# Reshaping an antibody against a Vibrio acetyltransferase

An arginine on a helix of this Vibrio acetyltransferase offered an antibody two things at once: a positive charge to pair with and a long side chain to lean against. The starting antibody Fv met it with a glutamate and with tryptophans from both chains. All structures and binding outcomes here are computed predictions, and none has been tested in an experiment.

Target: MTNFKHDEDQGRYQVEVAPNQWAHLDYSAQGEVLAITHTFVPDELRGQGCGKVLMETVLKDMEASGKKVKPICSYAVVYLQRQTQWQHLLAN

Starting design: VH: QVQLVQSGAEVKKPGASVKVSCKASGYTFTYAEINWVRQATGQGLEWMGWIDLDDGDTGYAQKFQGRVTMTRNTSISTAYMELSSLRSEDTAVYYCARLDLDDFPLSIKYWGQGTTVTVSS VL: QSVLTQPPSVSAAPGQKVTISCSGSSSNIGYFFVSWYQQLPGTAPKLLIYDNNKRPSGIPDRFSGSKSGTSATLGITGLQTGDEADYYCGTWDSSDSPEVVFGGGTKLTVL

Modelled complex:
Amino acid sequence: MTNFKHDEDQGRYQVEVAPNQWAHLDYSAQGEVLAITHTFVPDELRGQGCGKVLMETVLKDMEASGKKVKPICSYAVVYLQRQTQWQHLLAN
Amino acid sequence: QVQLVQSGAEVKKPGASVKVSCKASGYTFTYAEINWVRQATGQGLEWMGWIDLDDGDTGYAQKFQGRVTMTRNTSISTAYMELSSLRSEDTAVYYCARLDLDDFPLSIKYWGQGTTVTVSS
Amino acid sequence: QSVLTQPPSVSAAPGQKVTISCSGSSSNIGYFFVSWYQQLPGTAPKLLIYDNNKRPSGIPDRFSGSKSGTSATLGITGLQTGDEADYYCGTWDSSDSPEVVFGGGTKLTVL
């Protein structure tokens, strides 16, 4: 069970990717389409799979909320091109 | 810590196939990719493709489409690269390299020691 | 052929500074973060710089990176004879399907 917080007003997900270690993802809403503009994983956590935990958690919640996704930041572009199980969420 | 140990040197004839193994060790999880990079003598680094260690998905560089197959066996933490229809220009050192999907967008920190493949007639 | 262009060689005396350029396009360096690798003779490449300008643990601060537009630069100060190696830039390229691309490499000679 992955802890996360979703601030719809600011367009931010915060995900606890390790004990007391938080990553975040920013988006801008364009109707039902959420454009992912920024992702952040603490540098000391690099190489531990935390970026996948962030993306899987956020994409699962966006799917459950009936949203479509538009990857803007370079990380999200590569992630969604390579993780084919999420490509059904892509806008357009 | 994370280590990648590759299989030993191979000598092959043109038309044959070669399969190089890359055994990972350490506490790293299957959330990573293994990328394969080769280097002919006196030449630069040439990316061949990747395999996701979790689900086995692959992507190959266009140059190698149809000749390369990447697989893995998660129970023994080992990735494989097989290159078929070998030619003399395939003579190179082949590296496996670990890319974690939480690296923006590319940093390859962990490299195998390299496997020399010689293709000679 | 290399998608990313590096000078084939550079040289400088011990204690001096050298820079190594890496030129790309909007589909690679202009969009994605750049990494740099050092390859000592007979060894595997070693990560020197990631995310354009960050150093992994154990890399001395005399190695630096920067990026501007579609170009990246590796800087090495206080040159030592042990820095004699090949240096490669690397990044993603999204002009077709995403692939990892490397520069052609730069041989650094310390004289």
């Amino acid at each position: 069970m992955t802890n996360f917080k979703h601030d719809e007003d600011q367009g931010r997900y915060q995900v606890e990717v390790a004990p007391n270690q938080w990553a975040h993802l920013d988006y801008s809403a364009q109707g039902e389409v959420l454009a992912i503009t920024h992702t952040f994983v603490p540098d000391e956590l690099r190489g531990q799979g935390c970026g996948k935990v962030l993306m899987e958690t956020v994409l699962k919640d966006m799917e459950a909320s009936g949203k479509k996704v538009k990857p803007i930041c370079s990380y999200a572009v590569v992630y969604l091109q390579r993780q084919t199980q999420w490509q059904h969420l892509l806008a357009n | 810590q994370v280590q990648l140990v590759q299989s030993g040197a191979e000598v092959k004839k043109p038309g044959a196939s070669v399969k190089v193994s890359c055994k990972a060790s350490g506490y790293t999880f299957t959330y990573a990719e293994i990328n394969w990079v080769r280097q002919a003598t006196g030449q630069g680094l040439e990316w061949m493709g990747w395999i996701d260690l979790d689900d086995g998905d692959t992507g190959y560089a266009q140059k190698f489409q149809g000749r390369v197959t990447m697989t893995r066996n998660t129970s023994i933490s080992t990735a494989y690269m097989e290159l078929s229809s070998l030619r003399s220009e395939d003579t190179a050192v082949y590296y496996c390299a670990r890319l974690d999907l939480d690296d923006f967008p590319l940093s390859i920190k962990y490299w195998g020691q390299g496997t020399t493949v010689t293709v000679s007639s | 052929q290399s998608v990313l262009t590096q000078p084939p060689s550079v040289s400088a005396a011990p204690g001096q500074k050298v820079t190594i350029s890496c030129s790309g396009s909007s589909s690679n360096i202009g969009y994605f973060f750049v990494s740099w690798y050092q390859q000592l003779p007979g060894t595997a490449p070693k990560l020197l710089i990631y995310d354009n300008n960050k150093r992994p643990s154990g890399i001395p601060d005399r190695f630096s990176g920067s990026k501007s537009g579609t170009s990246a630069t590796l800087g090495i100060t206080g040159l030592q004879t042990g820095d004699e190696a090949d240096y490669y830039c690397g990044t993603w390229d999204s002009s077709d399907s995403p692939e990892v691309v490397f520069g052609g490499g730069t041989k650094l000679t310390v004289l």

Numbering runs sequentially along each chain, not by an antibody scheme. The arginine was target Arg82, contacted by heavy Glu33, heavy Trp50 and light Trp92. Elsewhere, the heavy chain's third binding loop, CDR-H3, reached target Tyr75 and the stretch from Arg46 to Cys50. Each trial mutated the incumbent, the best design so far.

## Trial 1: heavy Phe104Leu and light Pro98Leu

Heavy Phe104Leu with light Pro98Leu made the design more likely to bind, by the model, and both were kept. Heavy Phe104 had rested on target Thr39 and Tyr75; the leucine lay against Tyr75, Val78 and Tyr79. Light Leu98 retained proline's contact with target Gln81 and added Val78. Better coverage of this hydrophobic helix face probably helped, though neither mutation was tested alone.

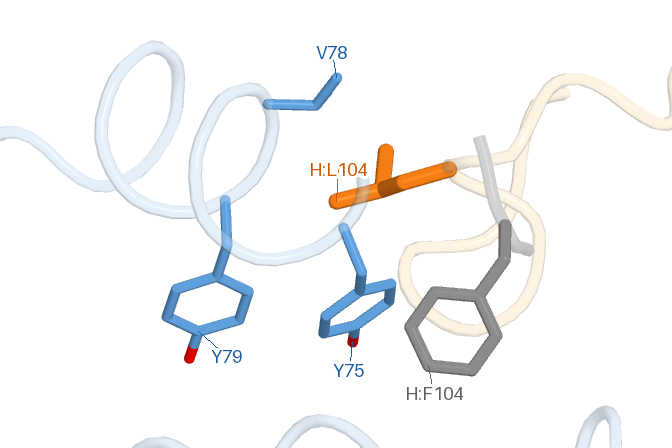
Heavy Phe104Leu, with the old side chain in gray overlaid on the new pose, the new one in orange, and target Tyr75, Val78 and Tyr79 in blue. The close-ups each come from a single predicted structure, whose polar contacts are dashed; the text goes by what most predictions agree on, which may be fewer bonds.

## Trial 2: heavy Glu33Thr and Asp102Ile

The model rated heavy Glu33Thr plus Asp102Ile less likely to bind, so the incumbent stayed. Threonine only grazed target Arg82, where glutamate had formed a salt bridge. The aspartate had hydrogen-bonded to the target backbone from Gly47 to Gly51, which isoleucine's side chain cannot do; in a shifted pose, it touched Arg46, Gly51 and Tyr75. Either polar loss could have mattered.

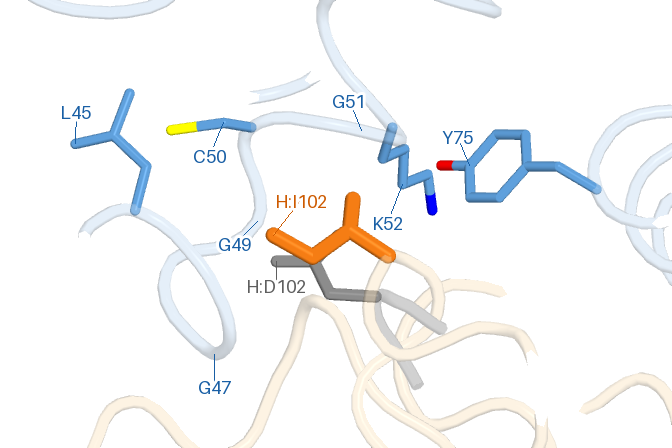
Heavy Asp102Ile beside target Gly47, Gly49, Cys50, Gly51 and Tyr75.

## Trial 3: light Phe33Gly and Trp92Phe

With light Phe33Gly and Trp92Phe, predicted binding became far more likely, and both were carried forward. Light position 33 had no stable target contact before or after. The smaller ring at light 92 kept target Val78 but released Arg82.

The pose moved: heavy Leu101 reached target Arg82, heavy Tyr31 reached target Gln83 and Gln85, and heavy Asp102 lost its hydrogen bonds to target Arg46, Gly47 and Gln48. Removing bulk may have let the antibody settle better.

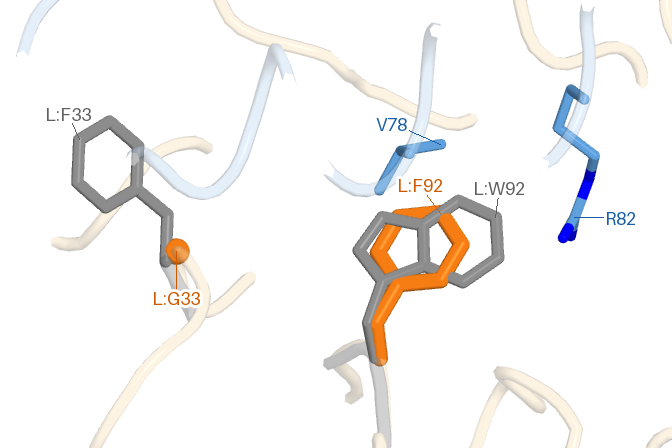
Light Trp92Phe and Phe33Gly with target Val78 and Arg82.

## Trial 4: heavy Glu33Asp and Trp50Arg

Heavy Glu33Asp and Trp50Arg left the design far less likely to bind in the model and were dropped. The shorter acid preserved the salt bridge to target Arg82. However, replacing the tryptophan that lay against Arg82 put a positive charge beside another, making repulsion a plausible cause.

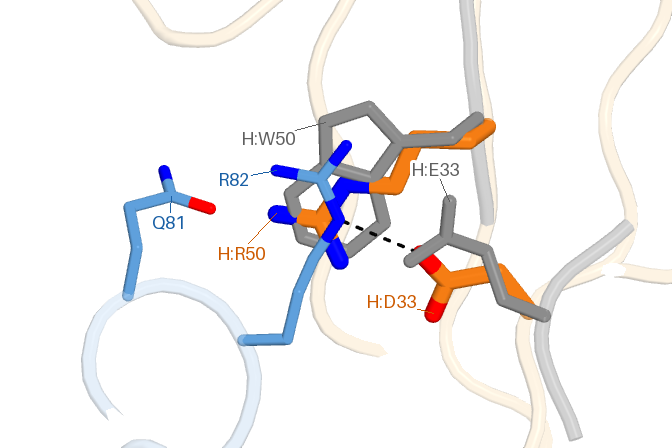
Heavy Trp50Arg and Glu33Asp with target Gln81 and Arg82.

## Trial 5: heavy Trp50Glu and Asp57Leu

Heavy Trp50Glu with Asp57Leu was also far less likely to bind, by the model. Glutamate still touched target Arg82 but gained no salt bridge, while heavy position 57 only brushed the target with either side chain. The pose shifted, taking heavy Tyr31 off target Lys52, Gln83 and Gln85. Together with trial 4, this suggested that heavy 50 benefited from a broad aromatic surface, although both trials included another mutation.

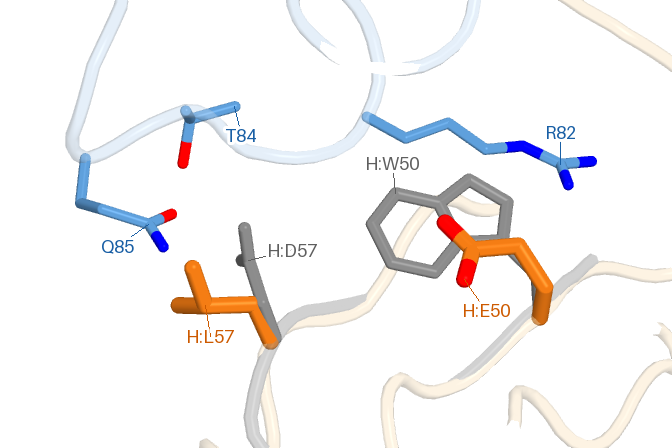
Heavy Trp50Glu and Asp57Leu near target Arg82, Thr84 and Gln85, with the old binder overlaid on the new pose.

## Trial 6: light Phe92Met

Light Phe92Met alone made modelled binding far less likely, and phenylalanine stayed. Both side chains contacted target Val78, but the pose changed. New hydrogen bonds formed elsewhere, while heavy Tyr31 and Leu101 lost the contacts gained in trial 3. A compact, rigid ring may have positioned the antibody better than flexible methionine.

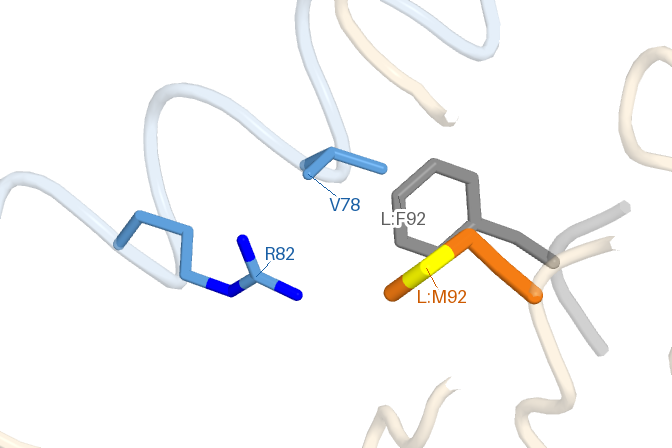
Light Phe92Met with target Val78 and Arg82.

## Trial 7: heavy Asp102Gly

Heavy Asp102Gly was more likely to bind, by the model, and became the incumbent. Aspartate had pressed against target Gly49 and Lys52, with main-chain hydrogen bonds to Gly51 and Lys52. Glycine gave up that packing and bonded backbone to backbone with Cys50 and Gly51. Lacking a side chain, it probably fitted the start of this target helix more comfortably.

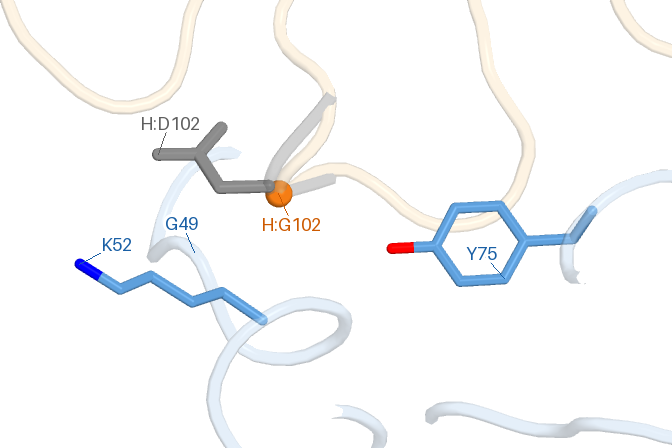
Heavy Asp102Gly with target Gly49, Lys52 and Tyr75.

## Trial 8: heavy Gly102Gln and light Tyr50Lys

Combining heavy Gly102Gln with light Tyr50Lys made binding far less likely in the prediction. Glutamine lay against target Arg46 in a shifted pose, and glycine's backbone bonds disappeared. Light Tyr50, a framework residue, had both touched and hydrogen-bonded to that arginine; lysine offered it a like charge instead. Crowding, repulsion or both could explain the result.

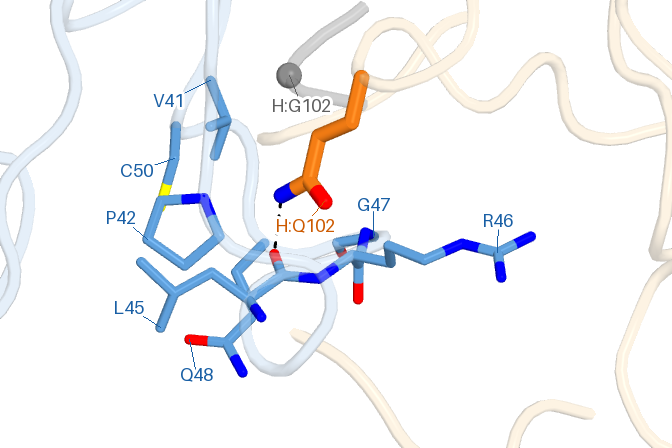
Heavy Gly102Gln near target Arg46, Gly47, Gln48 and Cys50, with the old binder overlaid on the new pose.

## Trial 9: heavy Leu106Tyr and light Lys54Arg

Heavy Leu106Tyr with light Lys54Arg was about as likely to bind as the incumbent, by the model, and was not adopted. Tyrosine covered target Tyr75 and Val78 just as leucine had. The arginine formed a salt bridge with target Asp43, which lysine had scarcely reached, yet the pair brought no net benefit.

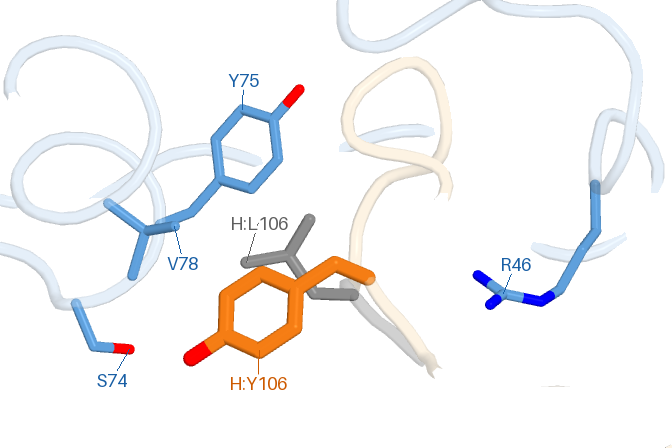
Heavy Leu106Tyr with target Arg46, Ser74, Tyr75 and Val78.

## Trial 10: heavy Gly102Asn and light Leu98Pro

The model judged heavy Gly102Asn plus light Leu98Pro far less likely to bind. Asparagine kept the backbone bonds and added contacts with target Gly49 and Lys52, while the restored proline lost target Val78. That loss, or strain from a side chain at heavy 102, may have contributed, but the contacts did not readily explain so large a drop.

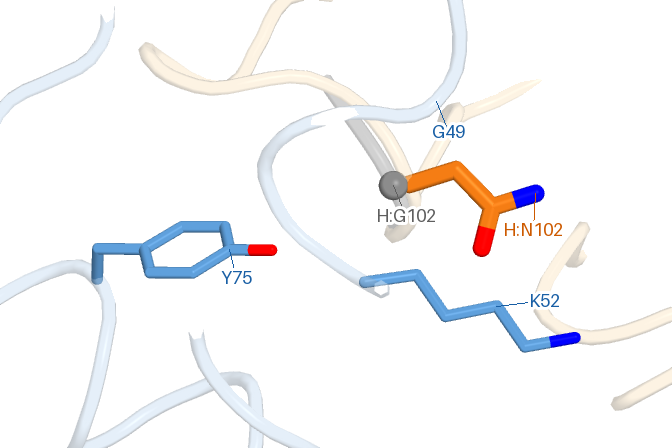
Heavy Gly102Asn with target Gly49, Lys52 and Tyr75.

## Trial 11: heavy Tyr31Gly and Asp103Ser

Heavy Tyr31Gly and Asp103Ser left the predicted likelihood of binding about unchanged, so the incumbent held. Glycine abandoned tyrosine's contacts with target Lys52, Glu56 and Gln85. Serine made only glancing contact where aspartate had met target Arg46 and bonded to the Gly47 backbone. These interactions apparently mattered less than their appearance suggested.

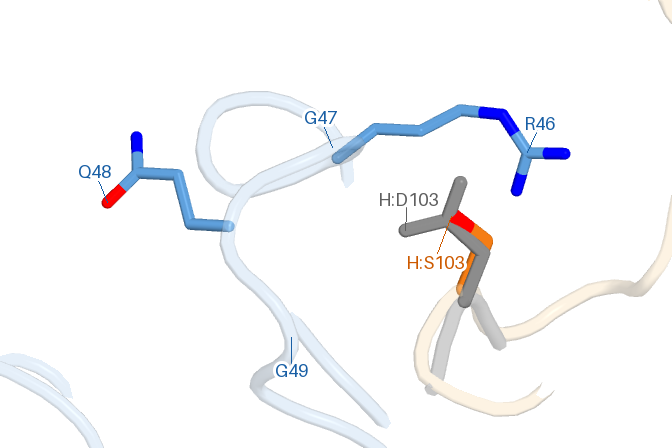
Heavy Asp103Ser with target Arg46, Gly47, Gln48 and Gly49.

## Trial 12: heavy Tyr31Asn and light Ser97Gly

With heavy Tyr31Asn and light Ser97Gly, modelled binding was about equally likely, and neither was kept. Asparagine hydrogen-bonded to target Lys52 in place of tyrosine's bonds to Glu56 and Gln85. Light position 97 had no lasting contact in either form.

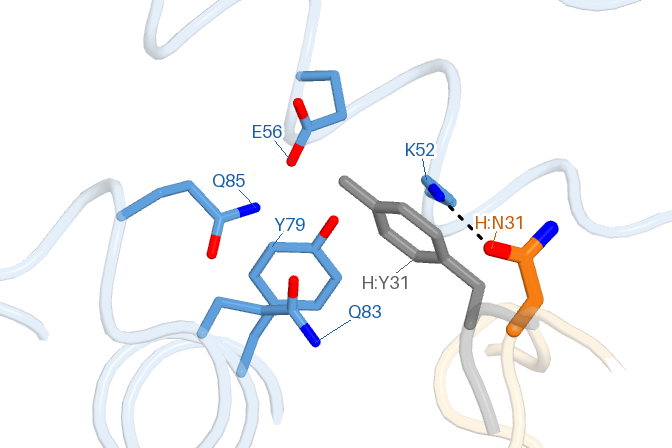
Heavy Tyr31Asn with target Lys52, Glu56, Tyr79, Gln83 and Gln85.

## Trial 13: heavy Asp55Ser

Heavy Asp55Ser was neither clearly more nor less likely to bind, by the model, and the incumbent remained. Neither side chain at this CDR-H2 position engaged the target consistently, which fitted the neutral result.

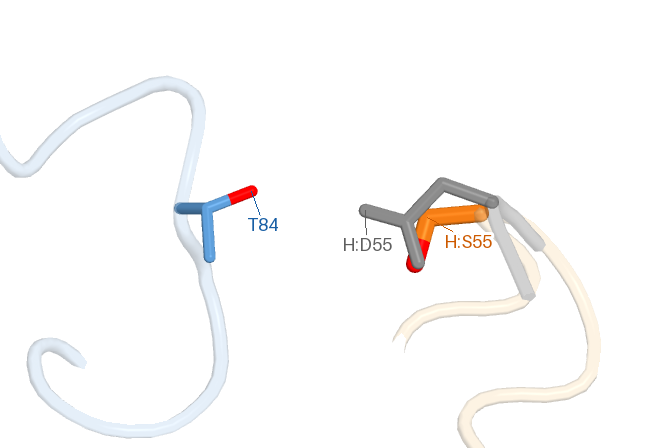
Heavy Asp55Ser with target Thr84.

## Trial 14: heavy Leu53Ala

Heavy Leu53Ala left the design about as likely to bind in the model and was set aside. Neither residue held a target contact. Elsewhere, heavy Leu101 gained target Tyr79 and Gln83, while some contacts with target Lys52 and Arg82 vanished, perhaps an even trade.

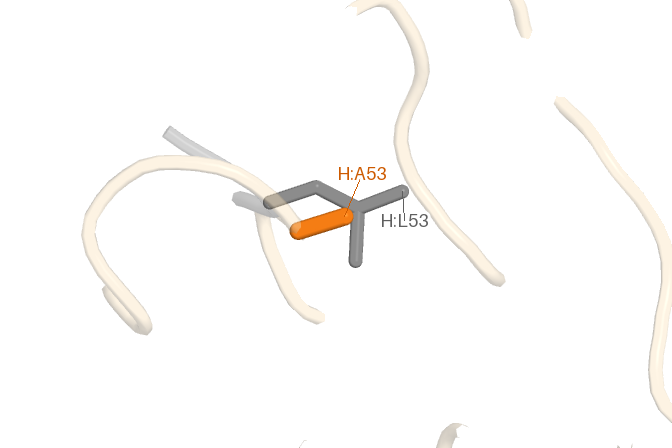
Heavy Leu53Ala, with no target residue close enough to draw.

## Trial 15: heavy Asp103Tyr and light Phe92Met

Heavy Asp103Tyr with light Phe92Met was far less likely to bind, by the model. The aspartate had contacted target Arg46 and Gly47, and the phenylalanine target Val78, but the variant could not be placed reliably enough to compare contacts. Methionine had already hurt on its own, so tyrosine's share remained unknown.

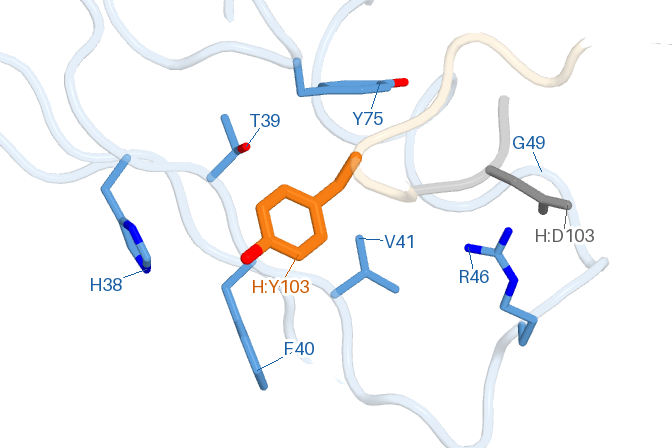
Heavy Asp103Tyr overlaid on the earlier design's pose, near target Thr39, Phe40, Val41, Arg46 and Tyr75.

## The resulting design

The best design came from trial 7 and was predicted to be far more likely to bind than the start, with a confidently modelled interface. It carried heavy Asp102Gly and Phe104Leu, plus light Phe33Gly, Trp92Phe and Pro98Leu.

Final design: VH: QVQLVQSGAEVKKPGASVKVSCKASGYTFTYAEINWVRQATGQGLEWMGWIDLDDGDTGYAQKFQGRVTMTRNTSISTAYMELSSLRSEDTAVYYCARLDLGDLPLSIKYWGQGTTVTVSS VL: QSVLTQPPSVSAAPGQKVTISCSGSSSNIGYFGVSWYQQLPGTAPKLLIYDNNKRPSGIPDRFSGSKSGTSATLGITGLQTGDEADYYCGTFDSSDSLEVVFGGGTKLTVL

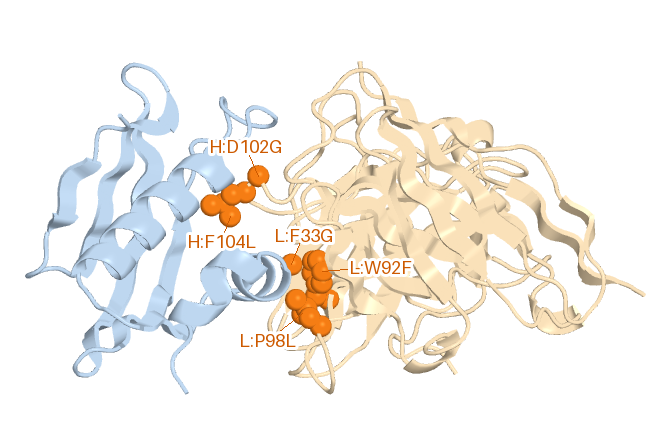
The final complex, with the target pale blue, the binder pale orange and side chains that differ from the start as orange spheres.

## What this target wanted

The predictions favored hydrophobic cover over target Tyr75 and Val78, supplied by heavy Leu104 and Leu106 and light Phe32, Phe92 and Leu98. Light Phe92 arrived together with light Gly33, so the two are best kept as a pair. At target Cys50 and Gly51, the preference was for backbone hydrogen bonds from a glycine at heavy 102.

The target's arginines appeared to suit aromatic and polar partners: an acid at heavy 33 and tryptophan at heavy 50 for Arg82, and tyrosine at light 50 for Arg46. Heavy 31, 53 and 55 tolerated the substitutions tried.

The predictions argued against methionine at light 92. With the weaker evidence of paired mutations, they also argued against larger side chains at heavy 102, replacing heavy Trp50, and positive charges beside either target arginine.